Client: A lone tryptophan stands out in this site on a metal-dependent hydrolase from Oscillospiraceae, and I have a nanobody modelled against it.

Target sequence, possibly a single domain: MTAETDYKLIRSKRKSVSIEIKPDMTVIVRAPKYLPKREIDAFVNEKSEWIAKHIEKLKEAENTFSDIEPLSELQLRELTERAKPVFETKCRYYADIIGVEYNRITVRHQKTKWGSCSSKKNLNFNCLLLLAPPEVLDAVVVHELCHLKHMNHSKSFYDEVLKVYPDYKKWNGWLKRNGAQLLKRI

Starting nanobody: QVQLQESGGGLVMTGGSLRLSCAVSGRSISDYDFAWFRQAPGKEREFVSGMRLGVRQLYSADSVKDRFTISRDKTKNTVYLQMNSLKPEDTAVYYCAAVSILKIYNIDNEGDYDYWGQGTQVTVSS

Co-folded model of the target and the binder:
Amino acid sequence: MTAETDYKLIRSKRKSVSIEIKPDMTVIVRAPKYLPKREIDAFVNEKSEWIAKHIEKLKEAENTFSDIEPLSELQLRELTERAKPVFETKCRYYADIIGVEYNRITVRHQKTKWGSCSSKKNLNFNCLLLLAPPEVLDAVVVHELCHLKHMNHSKSFYDEVLKVYPDYKKWNGWLKRNGAQLLKRI
Amino acid sequence: QVQLQESGGGLVMTGGSLRLSCAVSGRSISDYDFAWFRQAPGKEREFVSGMRLGVRQLYSADSVKDRFTISRDKTKNTVYLQMNSLKPEDTAVYYCAAVSILKIYNIDNEGDYDYWGQGTQVTVSS
């Protein structure tokens, strides 16, 4: 029997089925590589009331924000100007804790990245992060600064990140779930 | 400067409903994030409900979850708090608060909000 709820199926090496509902109401189901589609559909159908209830809550929030527009050019300029000292302060604080040095910081708005760290130790941050909860900014700052010690996303990289910022996974997860909403402001 | 004026408070029976209004003057509500706080006699002011326009999210304290809803009407330049299933514990002075959408802040930290109304009394009787 096919599922009545539209969803995007992602198969991978995992043992269980999980359901994620994104802020844009996209339903994503992650399932074991070889689990039959009928069993996945049955699981989704079993949770259909929970899914529908969650989507209704998202629709109520969207109705409240139906008249929200992208930021003006003036607002984006002001956001960038406010963001630069915030990121400079956070980078100085965390760089001391991590024990690293960086070259310079650039802040801008963009649709592709929240932050980056170049091989020349130049840091770049997205000013849209100021629109998110402050804890998200810390997560991005610590992530980029740890690249000054660990160039890739190895176990050593994440061990350093979690040592410096224990709540990293919570706030990086928040950004993955809600980042698309931030991008609607440009 | 932005100015906030609450209204809609009053006496209501347990289980009843009430809608508070926060009239905003001086600036557009589109430039601010708003929250409601409340203060019961002898208690500290506490967060009730708020919004973050940048990420299109609404927030509520656990004590009012699923009973209170913050909303806004741009044409009236007004923010609302719809309060349903009222309990005696909801008796308090309710305050509207605002902060620039361009400022970094914590949603439930009263010290981070720059503009405040004078408050409106809500009394819930048995």

Where does it sit?

Consultant: Numbering sequentially along each chain, that tryptophan is the target's W174, touched by V55 of the nanobody's CDR2. The same loop rests on target F65 and I68, while CDR3 reaches L79, V86 and P134. All structures and binding outcomes here are predictions, with no measured affinities behind them. Mutations are always in the nanobody, and each trial is compared with the parent sequence, the best design so far.

Client: The first trial is G54N/I104Y. G54 in CDR2 only grazes target L131 and R185, among others, while I104 in CDR3 rests on V86, P134 and L137. What happens?

Consultant: Predicted binding is improved, and this becomes the parent sequence. N54 packs against target L131 and hydrogen-bonds to R185. Y104 keeps the isoleucine's partners and adds L130, so its ring probably covers that hydrophobic patch more fully. Either mutation could be responsible.

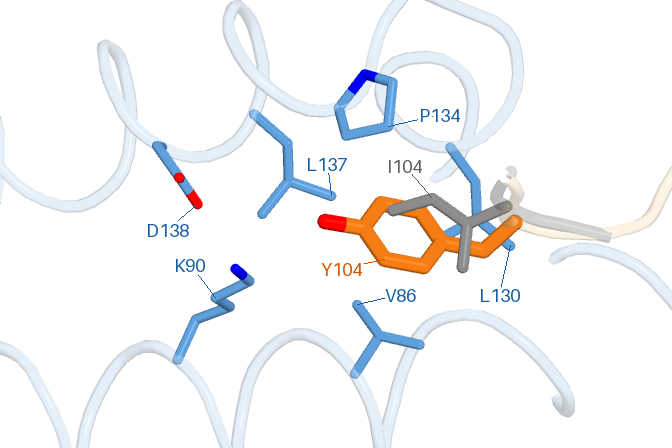
I104Y beside target V86, L130, P134 and L137, with the old side chain gray, the new one orange and target residues blue. Throughout, dashed lines are the polar contacts of just the one model drawn; the text goes by what most predictions agree on, which may be fewer bonds.

Client: What about Y59F/L102I? Y59 in CDR2 brushes target P133, and L102 in CDR3 lies against L71, Q75, E78 and L79.

Consultant: Predicted binding is sharply reduced. F59 has no stable contact, and I102 loses target L79. Isoleucine branches closer to the backbone than leucine, which may spoil the fit, though the lost tyrosine hydroxyl could also matter.

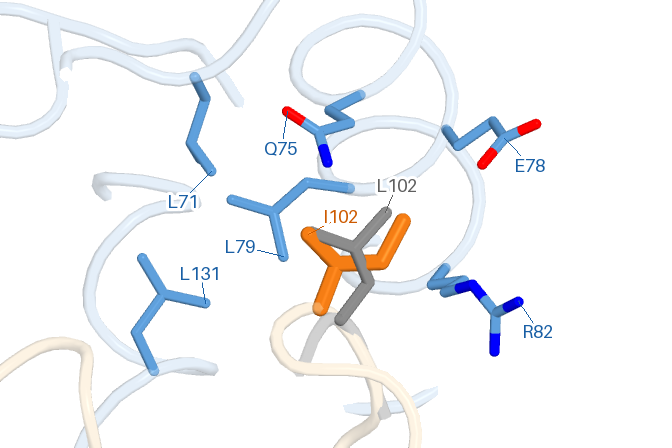
L102I with target L71, Q75, E78 and L79.

Client: Then N54D/Y104D, replacing the asparagine on target L131 and R185 and the tyrosine on the V86 patch?

Consultant: Predicted binding is greatly reduced, and no reliable pose emerges from which to read contacts. D54 might in principle pair with target R185, but D104 would bring a short, charged group to a hydrophobic surface near acidic D138. That is the likelier problem.

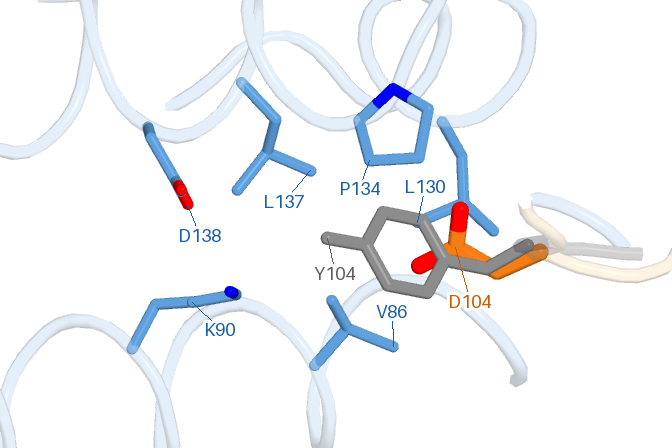
Y104D laid onto the earlier design's pose, with target V86, L130, L137 and D138.

Client: And N54W/R56K? N54 hydrogen-bonds to target R185, while its CDR2 neighbor R56 touches F65 and Q181 and bonds to the F65 backbone.

Consultant: This pair reduces predicted binding. W54 spreads over target I68, L71, L131 and R185 but makes no hydrogen bond. K56 loses the backbone bond and puts its positive charge near R185. The extra packing apparently cannot repay those polar costs.

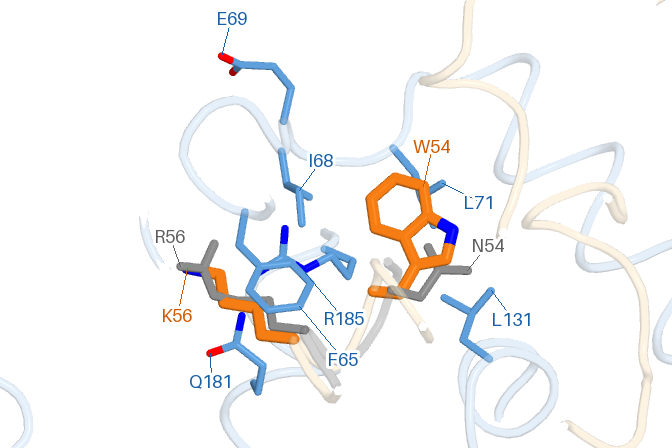
N54W/R56K with target F65, I68, L131, Q181 and R185.

Client: How does I101F/N106Y fare in CDR3? I101 barely reaches target L71, L131 and R185, and N106 skims P134.

Consultant: Predicted binding is improved, so both mutations join the parent sequence. F101 settles against target L71 and Y106 against P134, while Y104 gains a hydrogen bond to K90. The rings plausibly turn glancing contacts into real packing, although their shares cannot be separated.

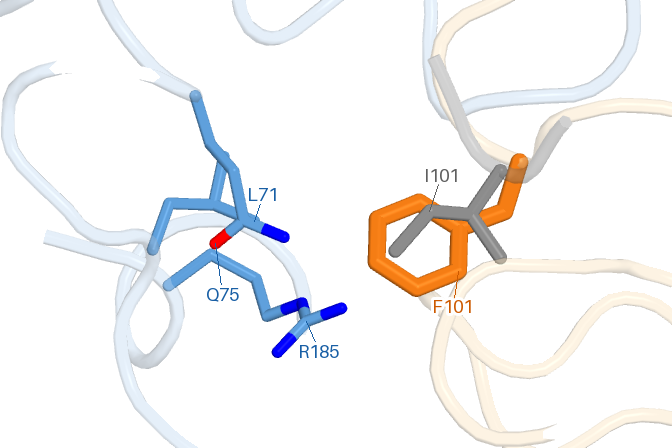
I101F with target L71, Q75 and R185.

Client: Take L58I/S100H. L58 in CDR2 leans on target F65, and S100 in CDR3 just reaches R82.

Consultant: Predicted binding is essentially unchanged, and the parent sequence stays. I58 still packs against target F65, and H100 only grazes E78 and R82. Either aliphatic shape seems to suit that phenylalanine.

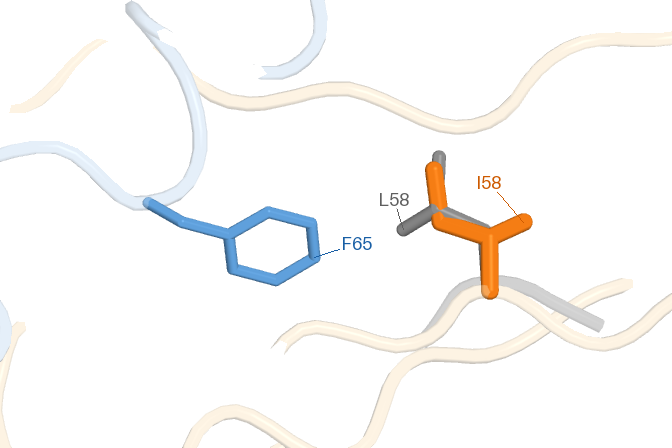
L58I beside target F65.

Client: What of R52H/Y106L? R52 in CDR2 rests on target P133, and Y106 on P134.

Consultant: Here predicted binding is reduced. H52 merely brushes target F65, and L106 finds no lasting partner. Nanobody Q57 also slips off W174. Giving up both proline contacts together may be the cost, though CDR2 shifts too.

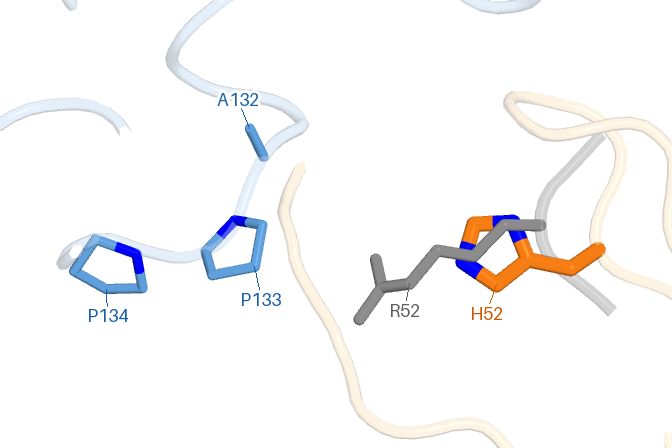
R52H with target A132, P133 and P134.

Client: And R52Y/Y105S, changing that same arginine on target P133 along with a CDR3 tyrosine that skims P134?

Consultant: Predicted binding is about the same, so neither is kept. Y52 leaves target P133 and S105 makes no stable contact, but nanobody M51 picks up F65 and F101 picks up R185. Those gains may offset the losses, and the arginine's contact looks dispensable here.

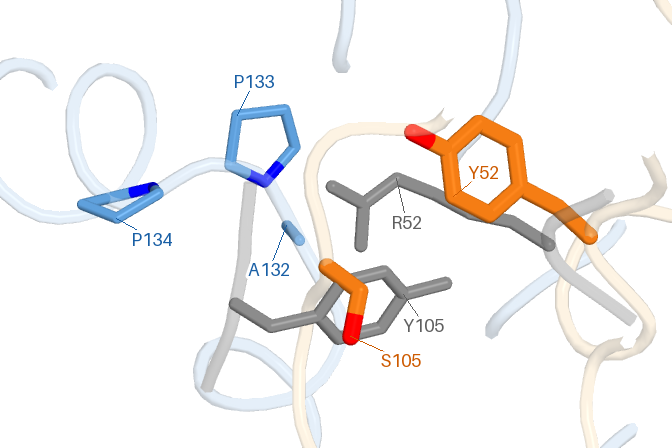
R52Y/Y105S with target A132, P133 and P134.

Client: Next is F101P/K103R in CDR3. F101 packs against target L71, while K103 hardly touches R82 and L130.

Consultant: Predicted binding is heavily reduced. P101 loses target L71, R103 only grazes L130, and the nanobody's framework R72 loses its salt bridge to D67. Proline removes the ring and restricts the backbone, so it may reshape the loop, but it is not tested alone.

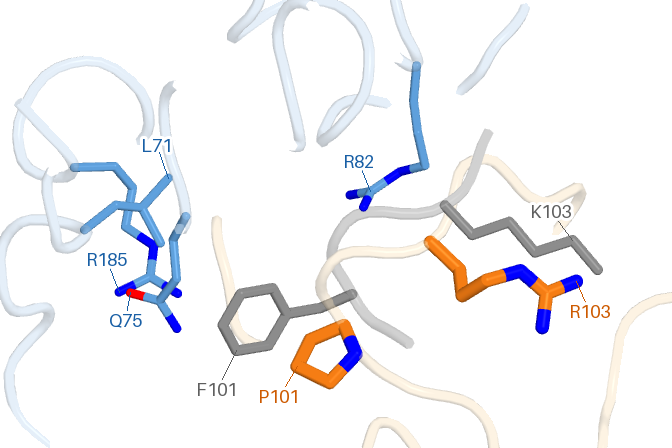
F101P/K103R with target L71, Q75, R82 and R185.

Client: What follows from R52F/N54Q? R52 sits on target P133, and N54 touches L131 and bonds to R185.

Consultant: Predicted binding is reduced by a wide margin. Yet F52 still meets target P133, and Q54 keeps both L131 and the R185 hydrogen bond. The contacts do not explain this result.

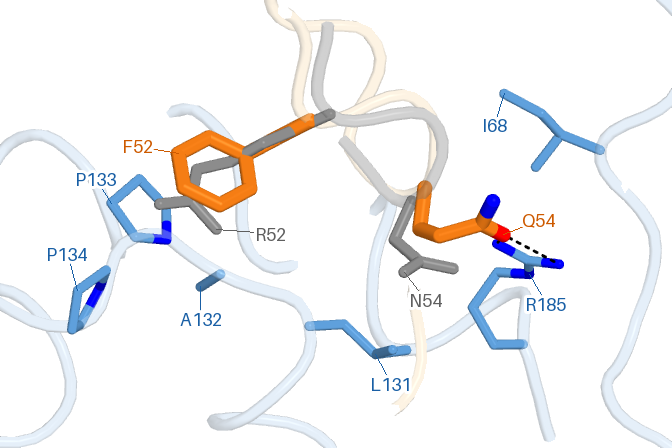
R52F/N54Q with target L131, P133 and R185.

Client: Consider S28N/Y106D. S28 in CDR1 has no regular contact, and Y106 rests on target P134.

Consultant: The result is reduced predicted binding. N28 stays out of contact, while D106 gives up target P134 and lands near E135. Repulsion between the two carboxylates is a reasonable explanation.

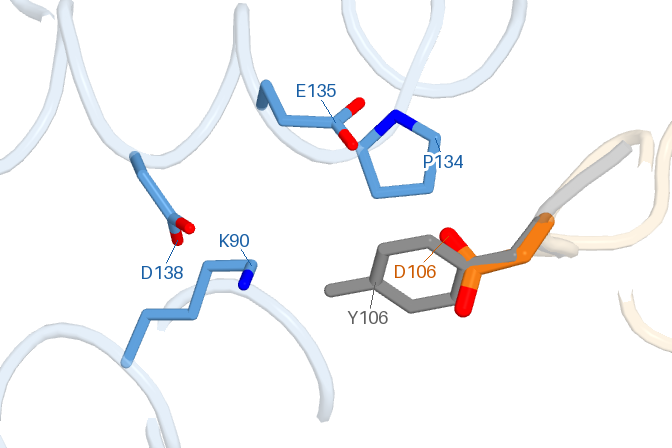
Y106D with target K90, P134, E135 and D138.

Client: And Y104I/Y106K? Y104 covers target V86, L130, P134 and L137 and bonds to K90, while Y106 touches P134.

Consultant: Predicted binding is reduced. K106 keeps target P134 and forms a salt bridge with E135, but I104 loses K90 and L137. An exposed salt bridge often adds little, and this one probably cannot make up for thinner coverage of the patch.

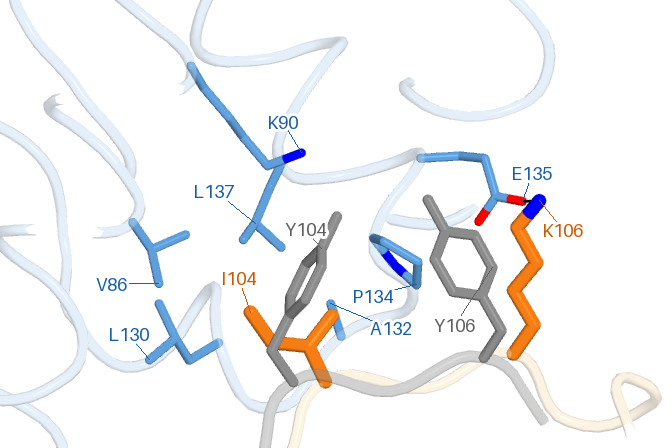
Y104I/Y106K with target V86, K90, L130, P134, E135 and L137.

Client: How about N54S/D108K? N54 has its contacts with target L131 and R185, and D108 in CDR3 has no steady partner.

Consultant: Predicted binding is improved, making this the parent sequence. S54 keeps target L131 and the R185 hydrogen bond, and now packs against R185 too. Nanobody F101 gains L131 and R52 gains A132, so the smaller serine may let the loops settle closer. K108 has no stable contact, though an indirect effect of its reversed charge remains possible.

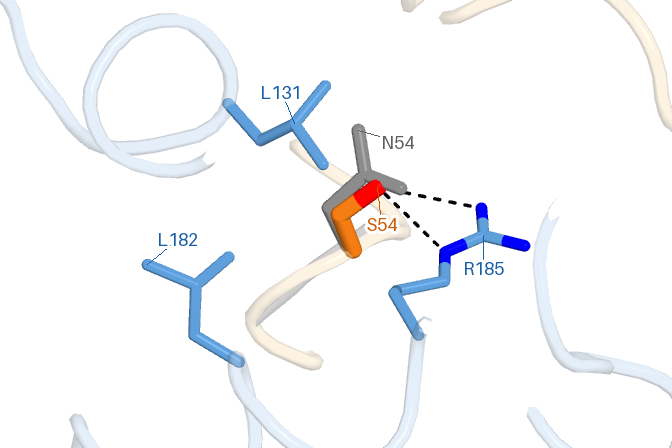
N54S with target L131, L182 and R185.

Client: What does L102Q/Y104R do? L102 lies along target Q75, E78 and L79, and Y104 spans the hydrophobic patch and bonds to K90.

Consultant: It leaves predicted binding roughly unchanged and is not adopted. Q102 stays on target L79, bonds to its backbone and reaches R82. R104 still covers V86, L130 and P134 and forms a salt bridge with D138, though it sits near positive K90. Long polar side chains can apparently pack here with their stems while their tips find partners.

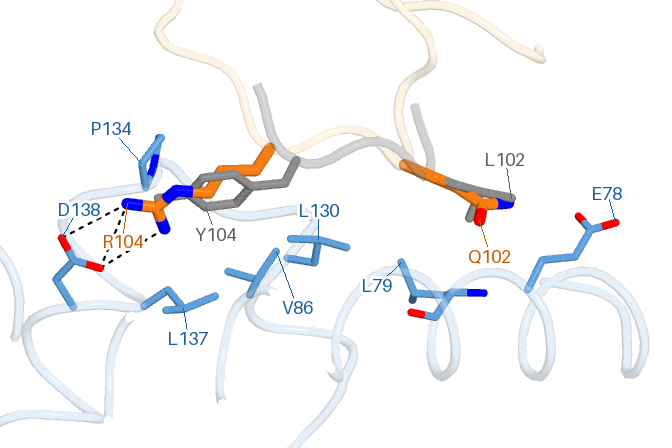
L102Q/Y104R with target E78, L79, V86, L130, P134 and D138.

Client: Then Y59I/Y106S, where Y59 grazes target P133 and Y106 packs against P134?

Consultant: Predicted binding is effectively unchanged, so the parent sequence stands. I59 makes no stable contact, S106 barely reaches target P134, and nanobody Q57 lets go of W174. Neither tyrosine appears essential, which suggests that the earlier losses involve more than removing them.

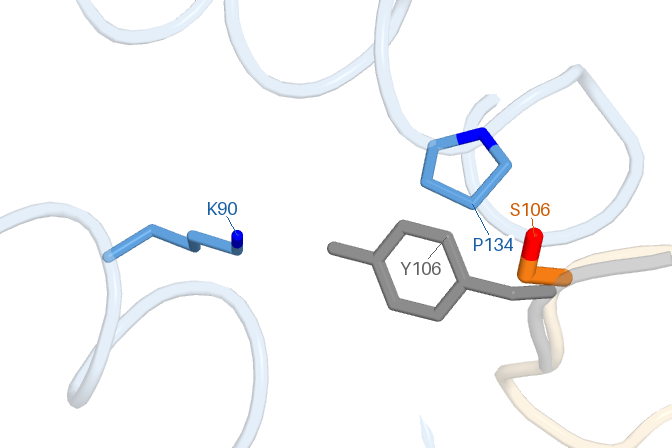
Y106S with target K90 and P134.

Client: And R52Y/L102W? R52 now touches target A132 and P133, and L102 lies on Q75, E78 and L79.

Consultant: Predicted binding is strongly reduced. Y52 retains only target P133, while W102 meets Q75 and R82 but loses E78 and L79. Since R52Y is tolerated in another pairing, suspicion falls on the bulky tryptophan. Like isoleucine, and unlike glutamine, it leaves L79.

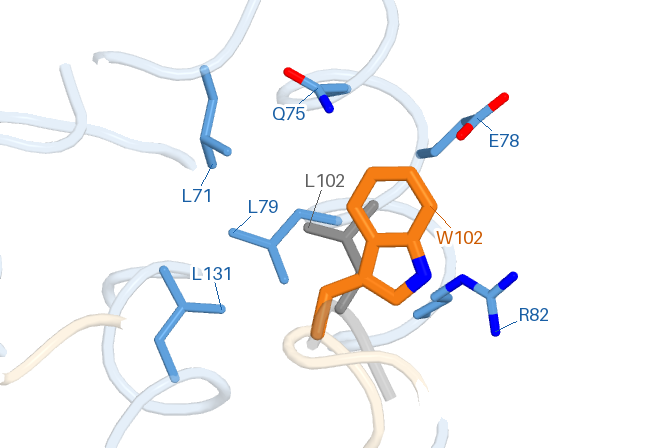
L102W with target Q75, E78, L79 and R82.

Client: What about S30F/L58I? S30 in CDR1 hydrogen-bonds to target D67, and L58 rests on F65.

Consultant: Predicted binding is close to unchanged, and neither is kept. I58 again holds target F65, while F30 has no stable contact. Framework salt bridges from R19 to target E60 and from R72 to D67 also disappear, so these polar links may contribute little.

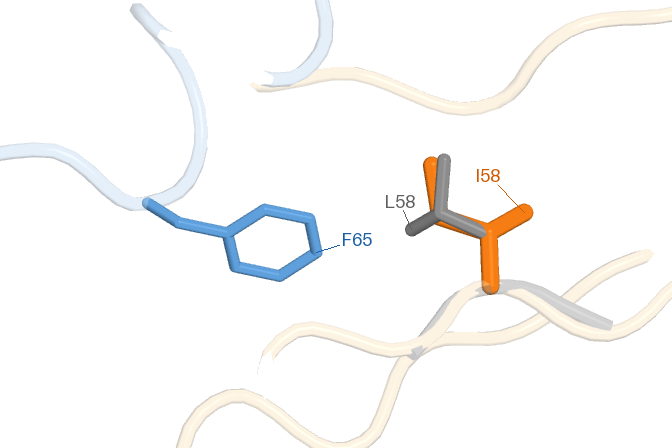
L58I next to target F65.

Client: Which design comes out best overall?

Consultant: The one carrying G54S/I101F/I104Y/N106Y/D108K relative to the start. Its predicted binding is greatly improved, and its interface is modelled with confidence.

Final nanobody: QVQLQESGGGLVMTGGSLRLSCAVSGRSISDYDFAWFRQAPGKEREFVSGMRLSVRQLYSADSVKDRFTISRDKTKNTVYLQMNSLKPEDTAVYYCAAVSFLKYYYIKNEGDYDYWGQGTQVTVSS

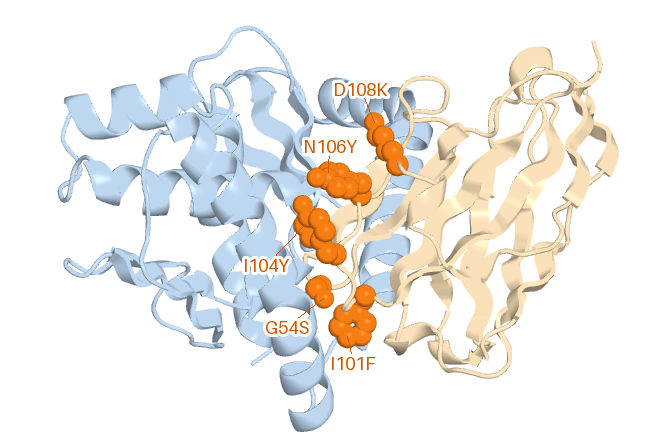
The whole final complex, with the target pale blue, the nanobody pale orange and side chains that differ from the start as orange spheres.

Client: So what does this target want from a binder?

Consultant: The predictions favor CDR2 and CDR3 covering its hydrophobic patches, with hydrogen bonds at the edges. Nanobody position 104 suits a large side chain across target V86, L130 and P134, either tyrosine bonding to K90 or arginine reaching D138. Position 101 suits phenylalanine against L71, L131 and R185. Position 102 favors leucine or glutamine, which stay on L79, and 54 a small hydrogen-bonding residue, such as serine, facing R185.

Target F65 accepts leucine or isoleucine from position 58. Nanobody L53 also packs there, and V55 against W174, but neither is varied. Position 106 tolerates tyrosine or serine.

The predictions disfavor aspartate at 104 or 106 near the target's acidic residues, proline at 101, isoleucine or tryptophan at 102, and larger residues at 54. Every trial pairs two mutations, so these preferences remain inferences.